Scientist: The target is the Peptidase C51 domain-containing protein from Astrithrvirus: MMHDKAAEYIGINAERKRGLMNYYNENCARFVKPSRRYYIKDGDNWCAMFTSVIANMYGLSPDQFPYEVSVGEQVKLARQMGIYTANMELAKPDDLIIFDWQGVNGWPDHVGFIKEIKNGVITTIEGNYKGTVGGRIIAMNSKFINGVIRL

The starting minibinder is: NNLSFEQQLQMMGAAMQALPDLQKEYKLSDEEARQLEESVGDAVMEMFEQNGGPEQVEAEFERLMERSDFSDEKKEKFRAIFRRMKEFARKRLQ

Predicted structure:
């Protein structure tokens, strides 16, 4: 499962984070269309980069996974691919859960892997959670959930 | 406190699912609701990591409030809401 691969990185330090950024730039950035291609730098938000790195290490092609560094652009690409849904009843482990914590602009701002859905709550594994790879528990009916990308 | 692991999960799930309604009831801003949801989720996660129970969720939530930069007013509001969430959790088991 991709979320098991992601879990191997829980608690990484800054050096290992830079290693993931280097991996993205070398192996994932080339899948982004030239007009959007961006090489991630230390200090950038990196949750979407993390999902792309894990998906690439797991072996997903760009036909299967929306490679991106921007959460909003990742969701736009997923919509074009026909794999985005706001219907949380369709969510499953290994899907990407999309958050909009700001709520005001309607532009999603965070992404992670679903590890488990049980008893009305979702457990996640996320890049850039409190500066590292970590997880949270969130209610399935939370207003801050934008939707999921079905993988 | 002889709650099964499954009953504990049901309690925590019910408590967490009450947050949207409690945001409306207590007129929390979206920022306050985010802060509360994160704090409760962290406390629940800590309970599971330590194989604890509901009492450890409460203890961890209080520790997070004491260590936070939240104003005393915000802490008291969050504590009141947390008590309401515990009521929802308890009713779920009845």
């Amino acid at each position: 499962m991709m979320h098991d691969k992601a879990a191997e990185y829980i608690g990484i330090n800054a050096e290992r984070k830079r290693g993931l950024m280097n991996y993205y730039n070398e192996n994932c950035a080339r899948f982004v269309k030239p007009s959007r291609r961006y090489y991630i730098k230390d200090g950038d938000n990196w949750c979407a980069m993390f999902t792309s790195v894990i998906a690439n290490m797991y072996g997903l092609s760009p036909d299967q996974f929306p490679y991106e560094v921007s959460v909003g652009e990742q969701v736009k690409l997923a919509r074009q691919m026909g794999i985005y849904t706001a219907n949380m009843e369709l969510a499953k482990p290994d899907d990407l859960i999309i958050f909009d914590w700001q709520g005001v602009n309607g532009w999603p701002d965070h992404v992670g892997f679903i590890k488990e859905i049980k008893n009305g709550v979702i457990t996640t594994i996320e890049g850039n959670y409190k500066g590292t790879v970590g997880g949270r528990i969130i209610a399935m009916n939370s207003k801050f959930i934008n939707g999921v990308i079905r993988l | 406190n002889n709650l099964s692991f499954e009953q504990q999960l049901q309690m925590m799930g019910a408590a967490m699912q009450a947050l949207p309604d409690l945001q409306k009831e207590y007129k929390l801003s979206d920022e306050e609701a985010r802060q509360l949801e994160e704090s409760v989720g962290d406390a629940v996660m800590e309970m599971f990591e330590q194989n604890g129970g509901p009492e450890q969720v409460e203890a961890e939530f209080e520790r997070l409030m004491e260590r936070s930069d939240f104003s005393d007013e915000k802490k008291e509001k969050f504590r009141a809401i947390f008590r309401r969430m515990k009521e929802f959790a308890r009713k779920r088991l009845q």

Colleague: All the structures and binding effects here are computed predictions, not laboratory measurements.

Scientist: The first round is D30N/M45R/Q56E. What do those binder residues touch, and what happens?

Colleague: In helix 2, Asp30 forms a salt bridge with target Lys143, and Met45 rests against target Gly135, Arg136 and Ile137. Gln56, in helix 3, has no lasting contact. The variant is a better predicted binder and becomes the reference, the design that further substitutions build on. Asn30 hydrogen-bonds to Lys143, while Glu56 stays off the target. Arg45 keeps the Ile137 contact and hydrogen-bonds to the Gly135 backbone, though it lies near the target's positive Lys130. The new hydrogen bonds may help, but this round cannot separate the substitutions.

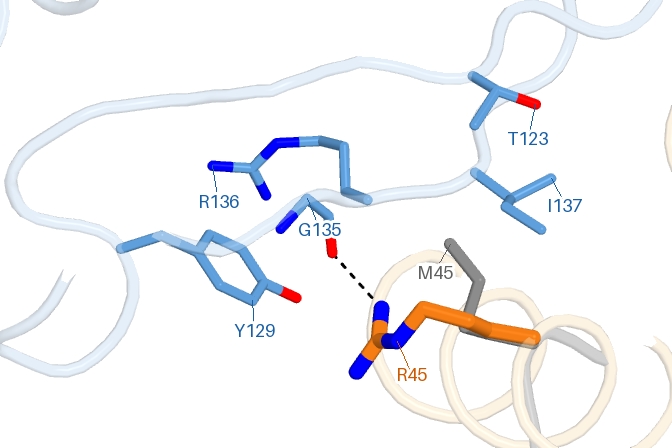
M45R is shown with the old side chain in gray, the new one in orange, and target residues including Gly135, Arg136 and Ile137 in blue. Throughout, dashed lines are the polar contacts of just the one model drawn; the text goes by what most predictions agree on, which may be fewer bonds.

Scientist: What about A14Q/P20Y/R45E?

Colleague: In helix 1, Ala14 has no stable partner and Pro20 touches target Asn141, while Arg45 sits as just described. Predicted affinity is about the same, so the reference stays. Gln14 makes no lasting contact, Tyr20 touches Asn141, and binder Gln23 now engages target Lys143. Glu45 loses the backbone hydrogen bond but still meets target Ile137. Gains and losses may cancel, or each may matter little.

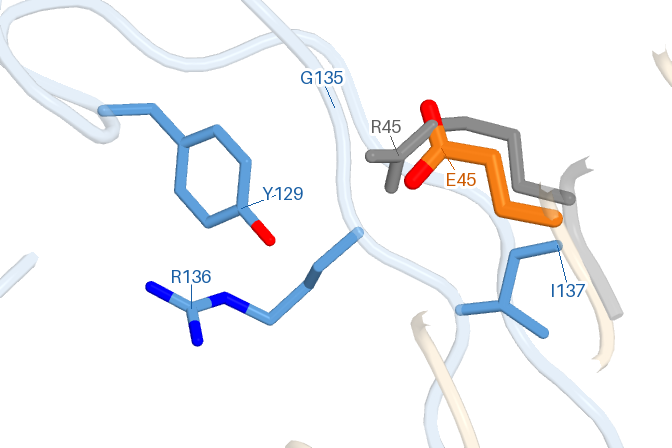
R45E is shown with target Tyr129, Gly135, Arg136 and Ile137.

Scientist: What does N30D do alone?

Colleague: Asn30 hydrogen-bonds to target Lys143, and restoring aspartate is expected to reduce affinity. The salt bridge returns, and binder Glu37 shifts from target Phe144 to Ile138. Asn30 is kept, and probably contributed to the first round's gain. A charged group can cost more to strip of water than its salt bridge repays, which may favor the neutral amide.

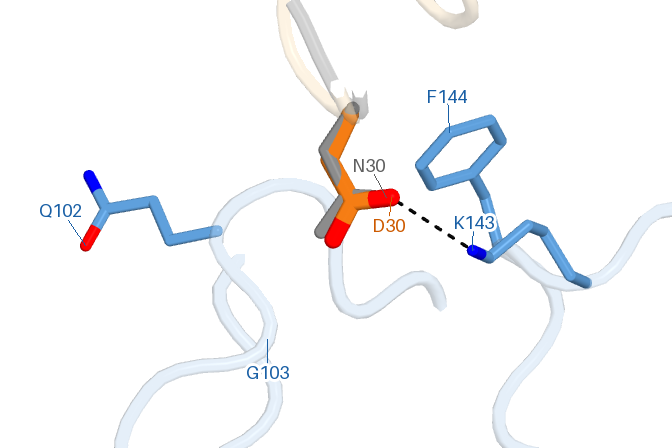
N30D is shown with target Gln102, Gly103, Lys143 and Phe144.

Scientist: And E38P?

Colleague: Glu38, in helix 2, only grazes target Tyr129 and Lys130. The proline variant is a poorer predicted binder and is set aside. Pro38 has no lasting contact, although binder Arg34 gains a hydrogen bond to the backbone of target Trp101. Proline lacks the amide hydrogen that a helix relies on, so it may distort this one.

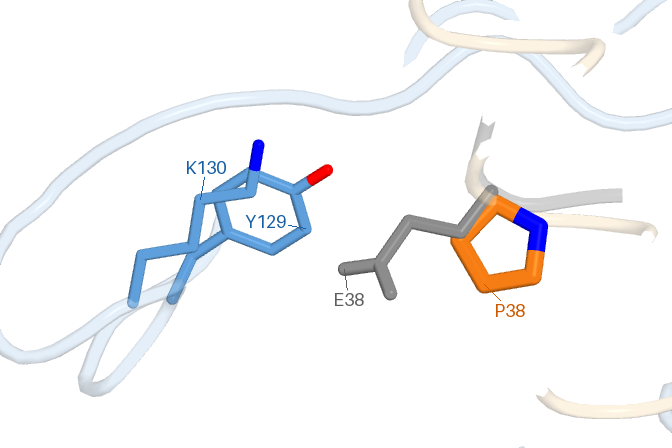
E38P is shown with target Tyr129 and Lys130.

Scientist: How does Q23E fare?

Colleague: Gln23, in helix 1, brushes target Lys143. The substitution is expected to enhance affinity and enters the reference. Glu23 makes equally faint contact, so direct interactions don't explain the gain. Attraction to the positive lysine over a distance is one possibility.

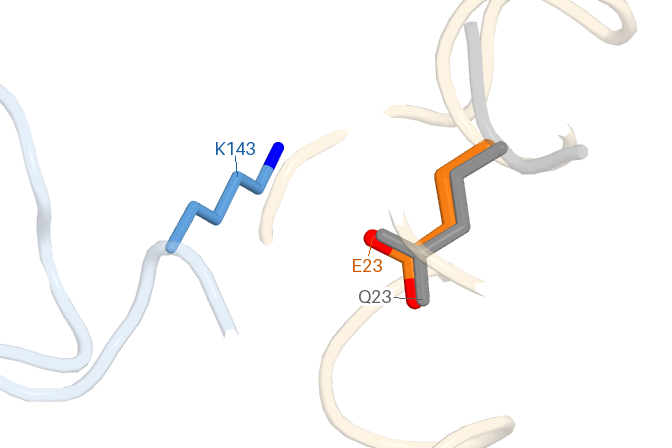
Q23E is shown with target Lys143.

Scientist: What happens with R45F?

Colleague: Arg45 lies against target Ile137 and bonds to the Gly135 backbone, near Lys130. Phenylalanine gives a comparable predicted binder, and the arginine stays. The ring covers Gly135 and Ile137, giving up the hydrogen bond but also removing the like charge. Arginine, glutamate and phenylalanine all reach Ile137, which suggests that this packing matters more than the side chain's tip.

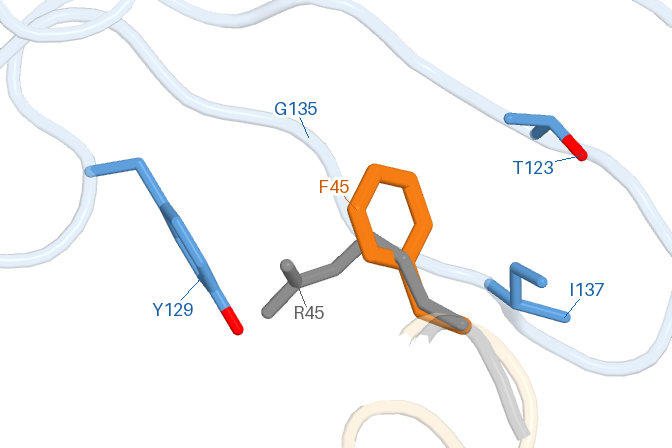
R45F is shown with target Thr123, Tyr129, Gly135 and Ile137.

Scientist: What comes of E23K/N30K/G41L?

Colleague: Glu23 is near target Lys143, and in this reference Asn30 hydrogen-bonds to both that lysine and the backbone of target Gln102. Gly41, in helix 2, just reaches target Ile137. The combination is a far poorer predicted binder and is dropped. It cannot be placed reliably on the target, so its contacts are unknown. The lysines might repel Lys143, and leucine might not fit where glycine does, but no one substitution can be blamed.

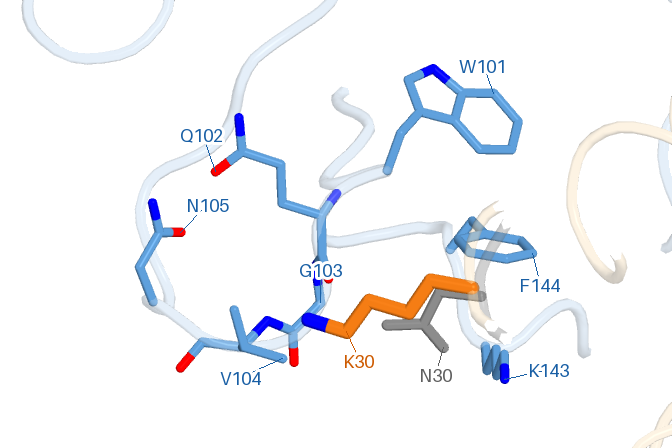
N30K is shown with the variant laid onto the earlier design's pose, among target residues including Trp101, Gln102, Lys143 and Phe144.

Scientist: And if the substitution is E23A?

Colleague: Glu23 has only its glancing contact with target Lys143. Alanine is expected to reduce affinity, so glutamate remains. Ala23 has no steady partner, though binder Asn30 picks up contact with target Phe144. Glutamate outdoes both glutamine and alanine, which supports the idea that its negative charge helps.

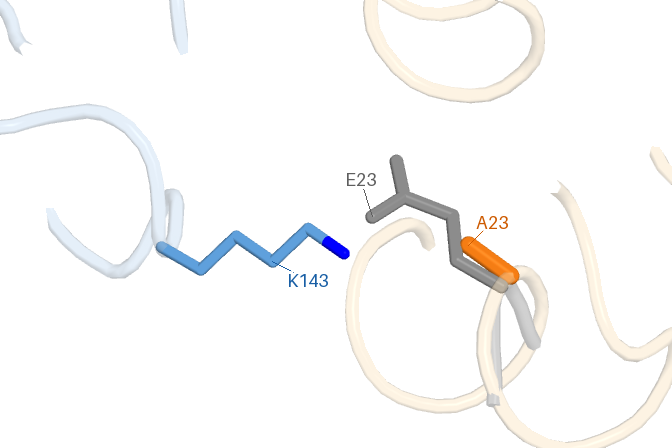
E23A is shown with target Lys143.

Scientist: What about M16E?

Colleague: Met16, in helix 1, nestles against Val121, Ile137 and Ile138 on the target's strands. This substitution is expected to reduce affinity sharply and is not kept. Glu16 retains only Val121, and binder Phe48 also loses contact with Ile137. The likely cause is a charge pressed against a hydrophobic patch that cannot compensate for it.

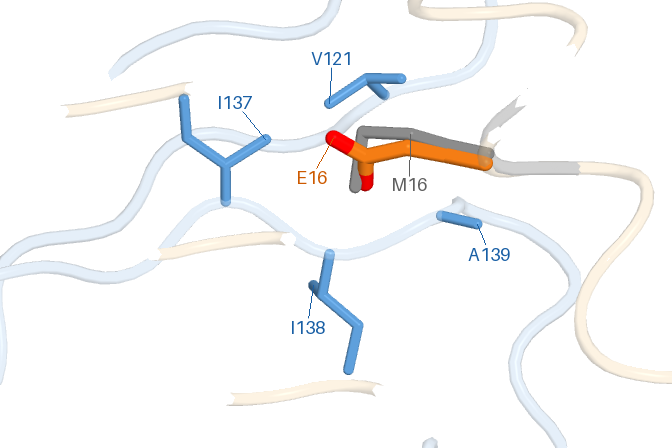
M16E is shown with target Val121, Ile137, Ile138 and Ala139.

Scientist: How does R34K turn out?

Colleague: Arg34, in helix 2, lies against target Trp101 and Phe144. Predicted binding is essentially unchanged, and so is the reference. Lys34 meets the same rings, and binder Glu38 gains a salt bridge with target Arg136. Either long, positive side chain seems to suit this aromatic surface.

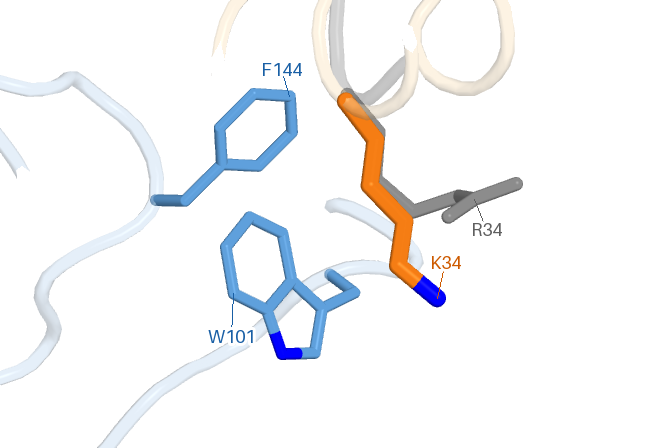
R34K is shown with target Trp101 and Phe144.

Scientist: What does M16A do?

Colleague: Met16 again starts out covering target Val121, Ile137 and Ile138. With alanine the design is a much poorer predicted binder, so methionine stays. Ala16 only skims target Val121, Ala139 and Asn141. Since alanine adds no charge, lost hydrophobic packing is probably a problem shared by both substitutions here.

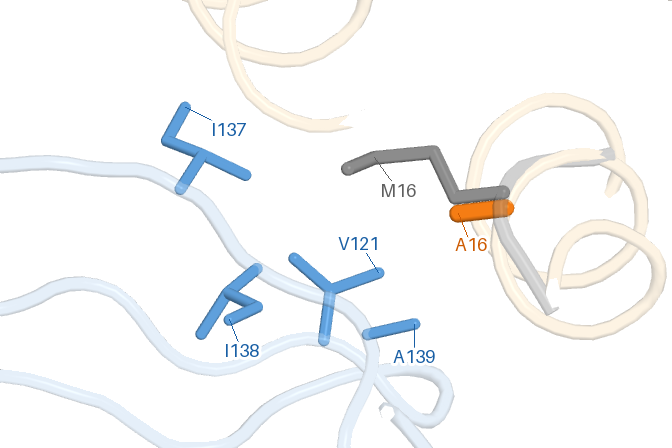
M16A is shown with target Val121, Ile137, Ile138 and Ala139.

Scientist: And M12I?

Colleague: Met12, in helix 1, has no persistent contact with the target. The isoleucine variant is a better predicted binder and becomes the reference. Ile12 has no such contact either, so the interface offers no explanation. It may improve packing within the binder, but that is conjecture.

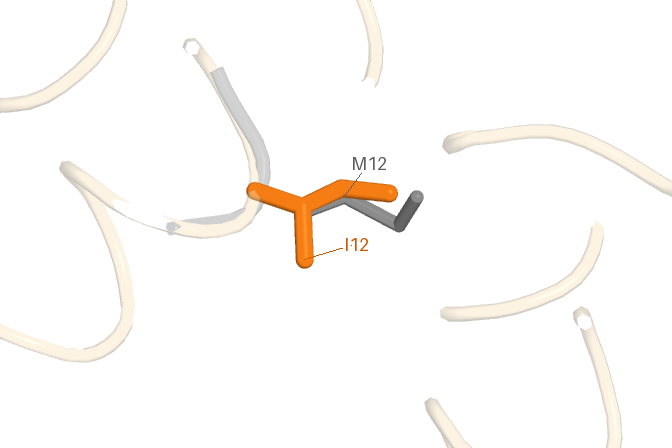
M12I is shown with no target residue close enough to be drawn.

Scientist: What is the effect of Q17D?

Colleague: Gln17, in helix 1, rests on target Gly120 and Asn141 and hydrogen-bonds to the backbone of target Asn119. Its own backbone bonds to Asn141. Aspartate is expected to reduce affinity and is not carried forward. Asp17 keeps the backbone bond and also bonds to Asn141 through its side chain, but loses the packing and the link to Asn119. It seems too short to span this loop.

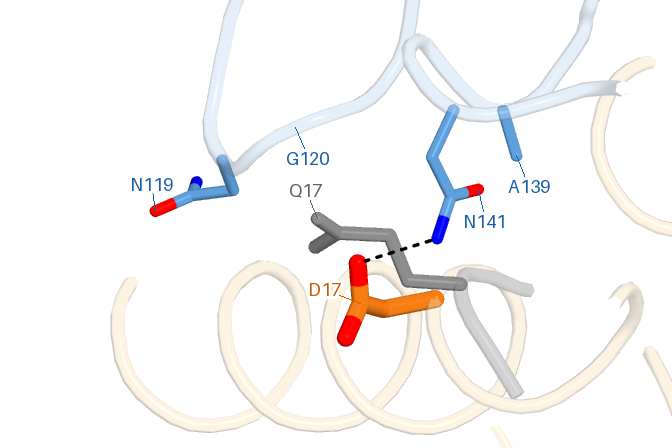
Q17D is shown with target Asn119, Gly120, Ala139 and Asn141.

Scientist: How about E38G?

Colleague: In the current reference, Glu38 forms a salt bridge with target Lys130. Expected affinity hardly moves, and the reference stands. Gly38 has no lasting contact, while binder Arg34 gains a hydrogen bond to the backbone of target Trp101. The salt bridge appears dispensable. Proline gives similar contacts yet fares worse, which again points to its effect on the backbone.

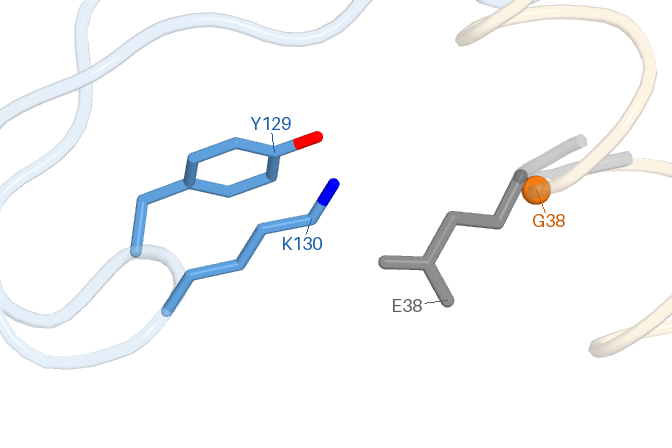
E38G is shown with target Tyr129 and Lys130.

Scientist: What happens with L9F?

Colleague: Leu9, in helix 1, lightly touches target Lys118 and Asn119. The variant is neither a better nor a poorer predicted binder, so leucine stays. Phe9 sits more fully against both residues, but extra nonpolar contact with this polar patch may be worth little.

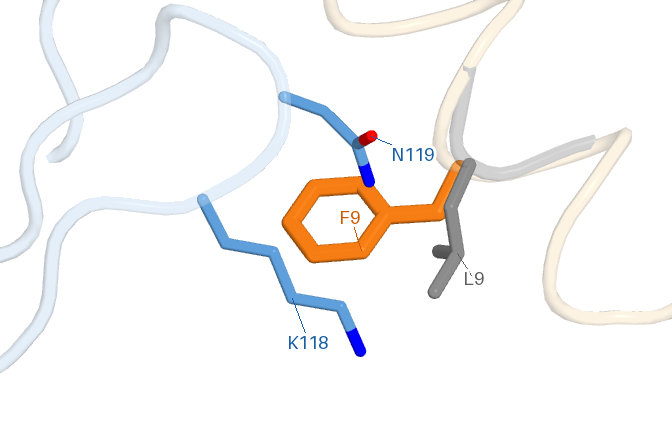
L9F is shown with target Lys118 and Asn119.

Scientist: Which design comes out best overall?

Colleague: The reference carrying M12I/Q23E/D30N/M45R/Q56E is a far better predicted binder than the starting design, and its interface is modelled with confidence. Its sequence is: NNLSFEQQLQMIGAAMQALPDLEKEYKLSNEEARQLEESVGDAVREMFEQNGGPEEVEAEFERLMERSDFSDEKKEKFRAIFRRMKEFARKRLQ

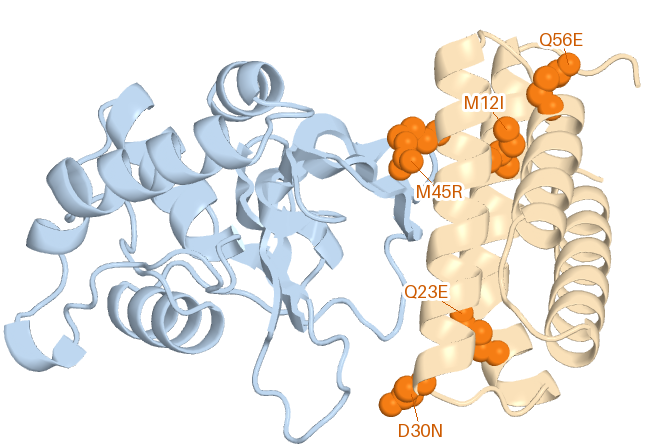
The whole final complex is shown with the target in pale blue, the binder in pale orange, and side chains that differ from the start as orange spheres.

Scientist: So what does this target want from a binder?

Colleague: The predictions favor a sizeable hydrophobic side chain at binder position 16, where methionine covers target Val121, Ile137 and Ile138. They also favor glutamine at 17 to reach the target's Asn119 loop, and neutral asparagine at 30 with a more distant glutamate at 23 around target Lys143. Isoleucine is preferred at 12, for unclear reasons.

Helix 2 supplies much of the remaining modelled interface. Arginine or lysine at 34 suits target Trp101 and Phe144, and arginine or phenylalanine at 45 suits target Ile137. Binder Val44 and Phe48 also pack around Ile137, Ala33 and Glu37 meet Phe144, and Asp42 bonds to target Tyr129 and Lys130, though none of these is tested by substitution.

The predictions argue against a small or acidic residue at 16, aspartate at 17 or 30, alanine at 23, proline at 38, and the combination E23K/N30K/G41L. An added salt bridge or a larger contact is not in itself enough to improve predicted affinity.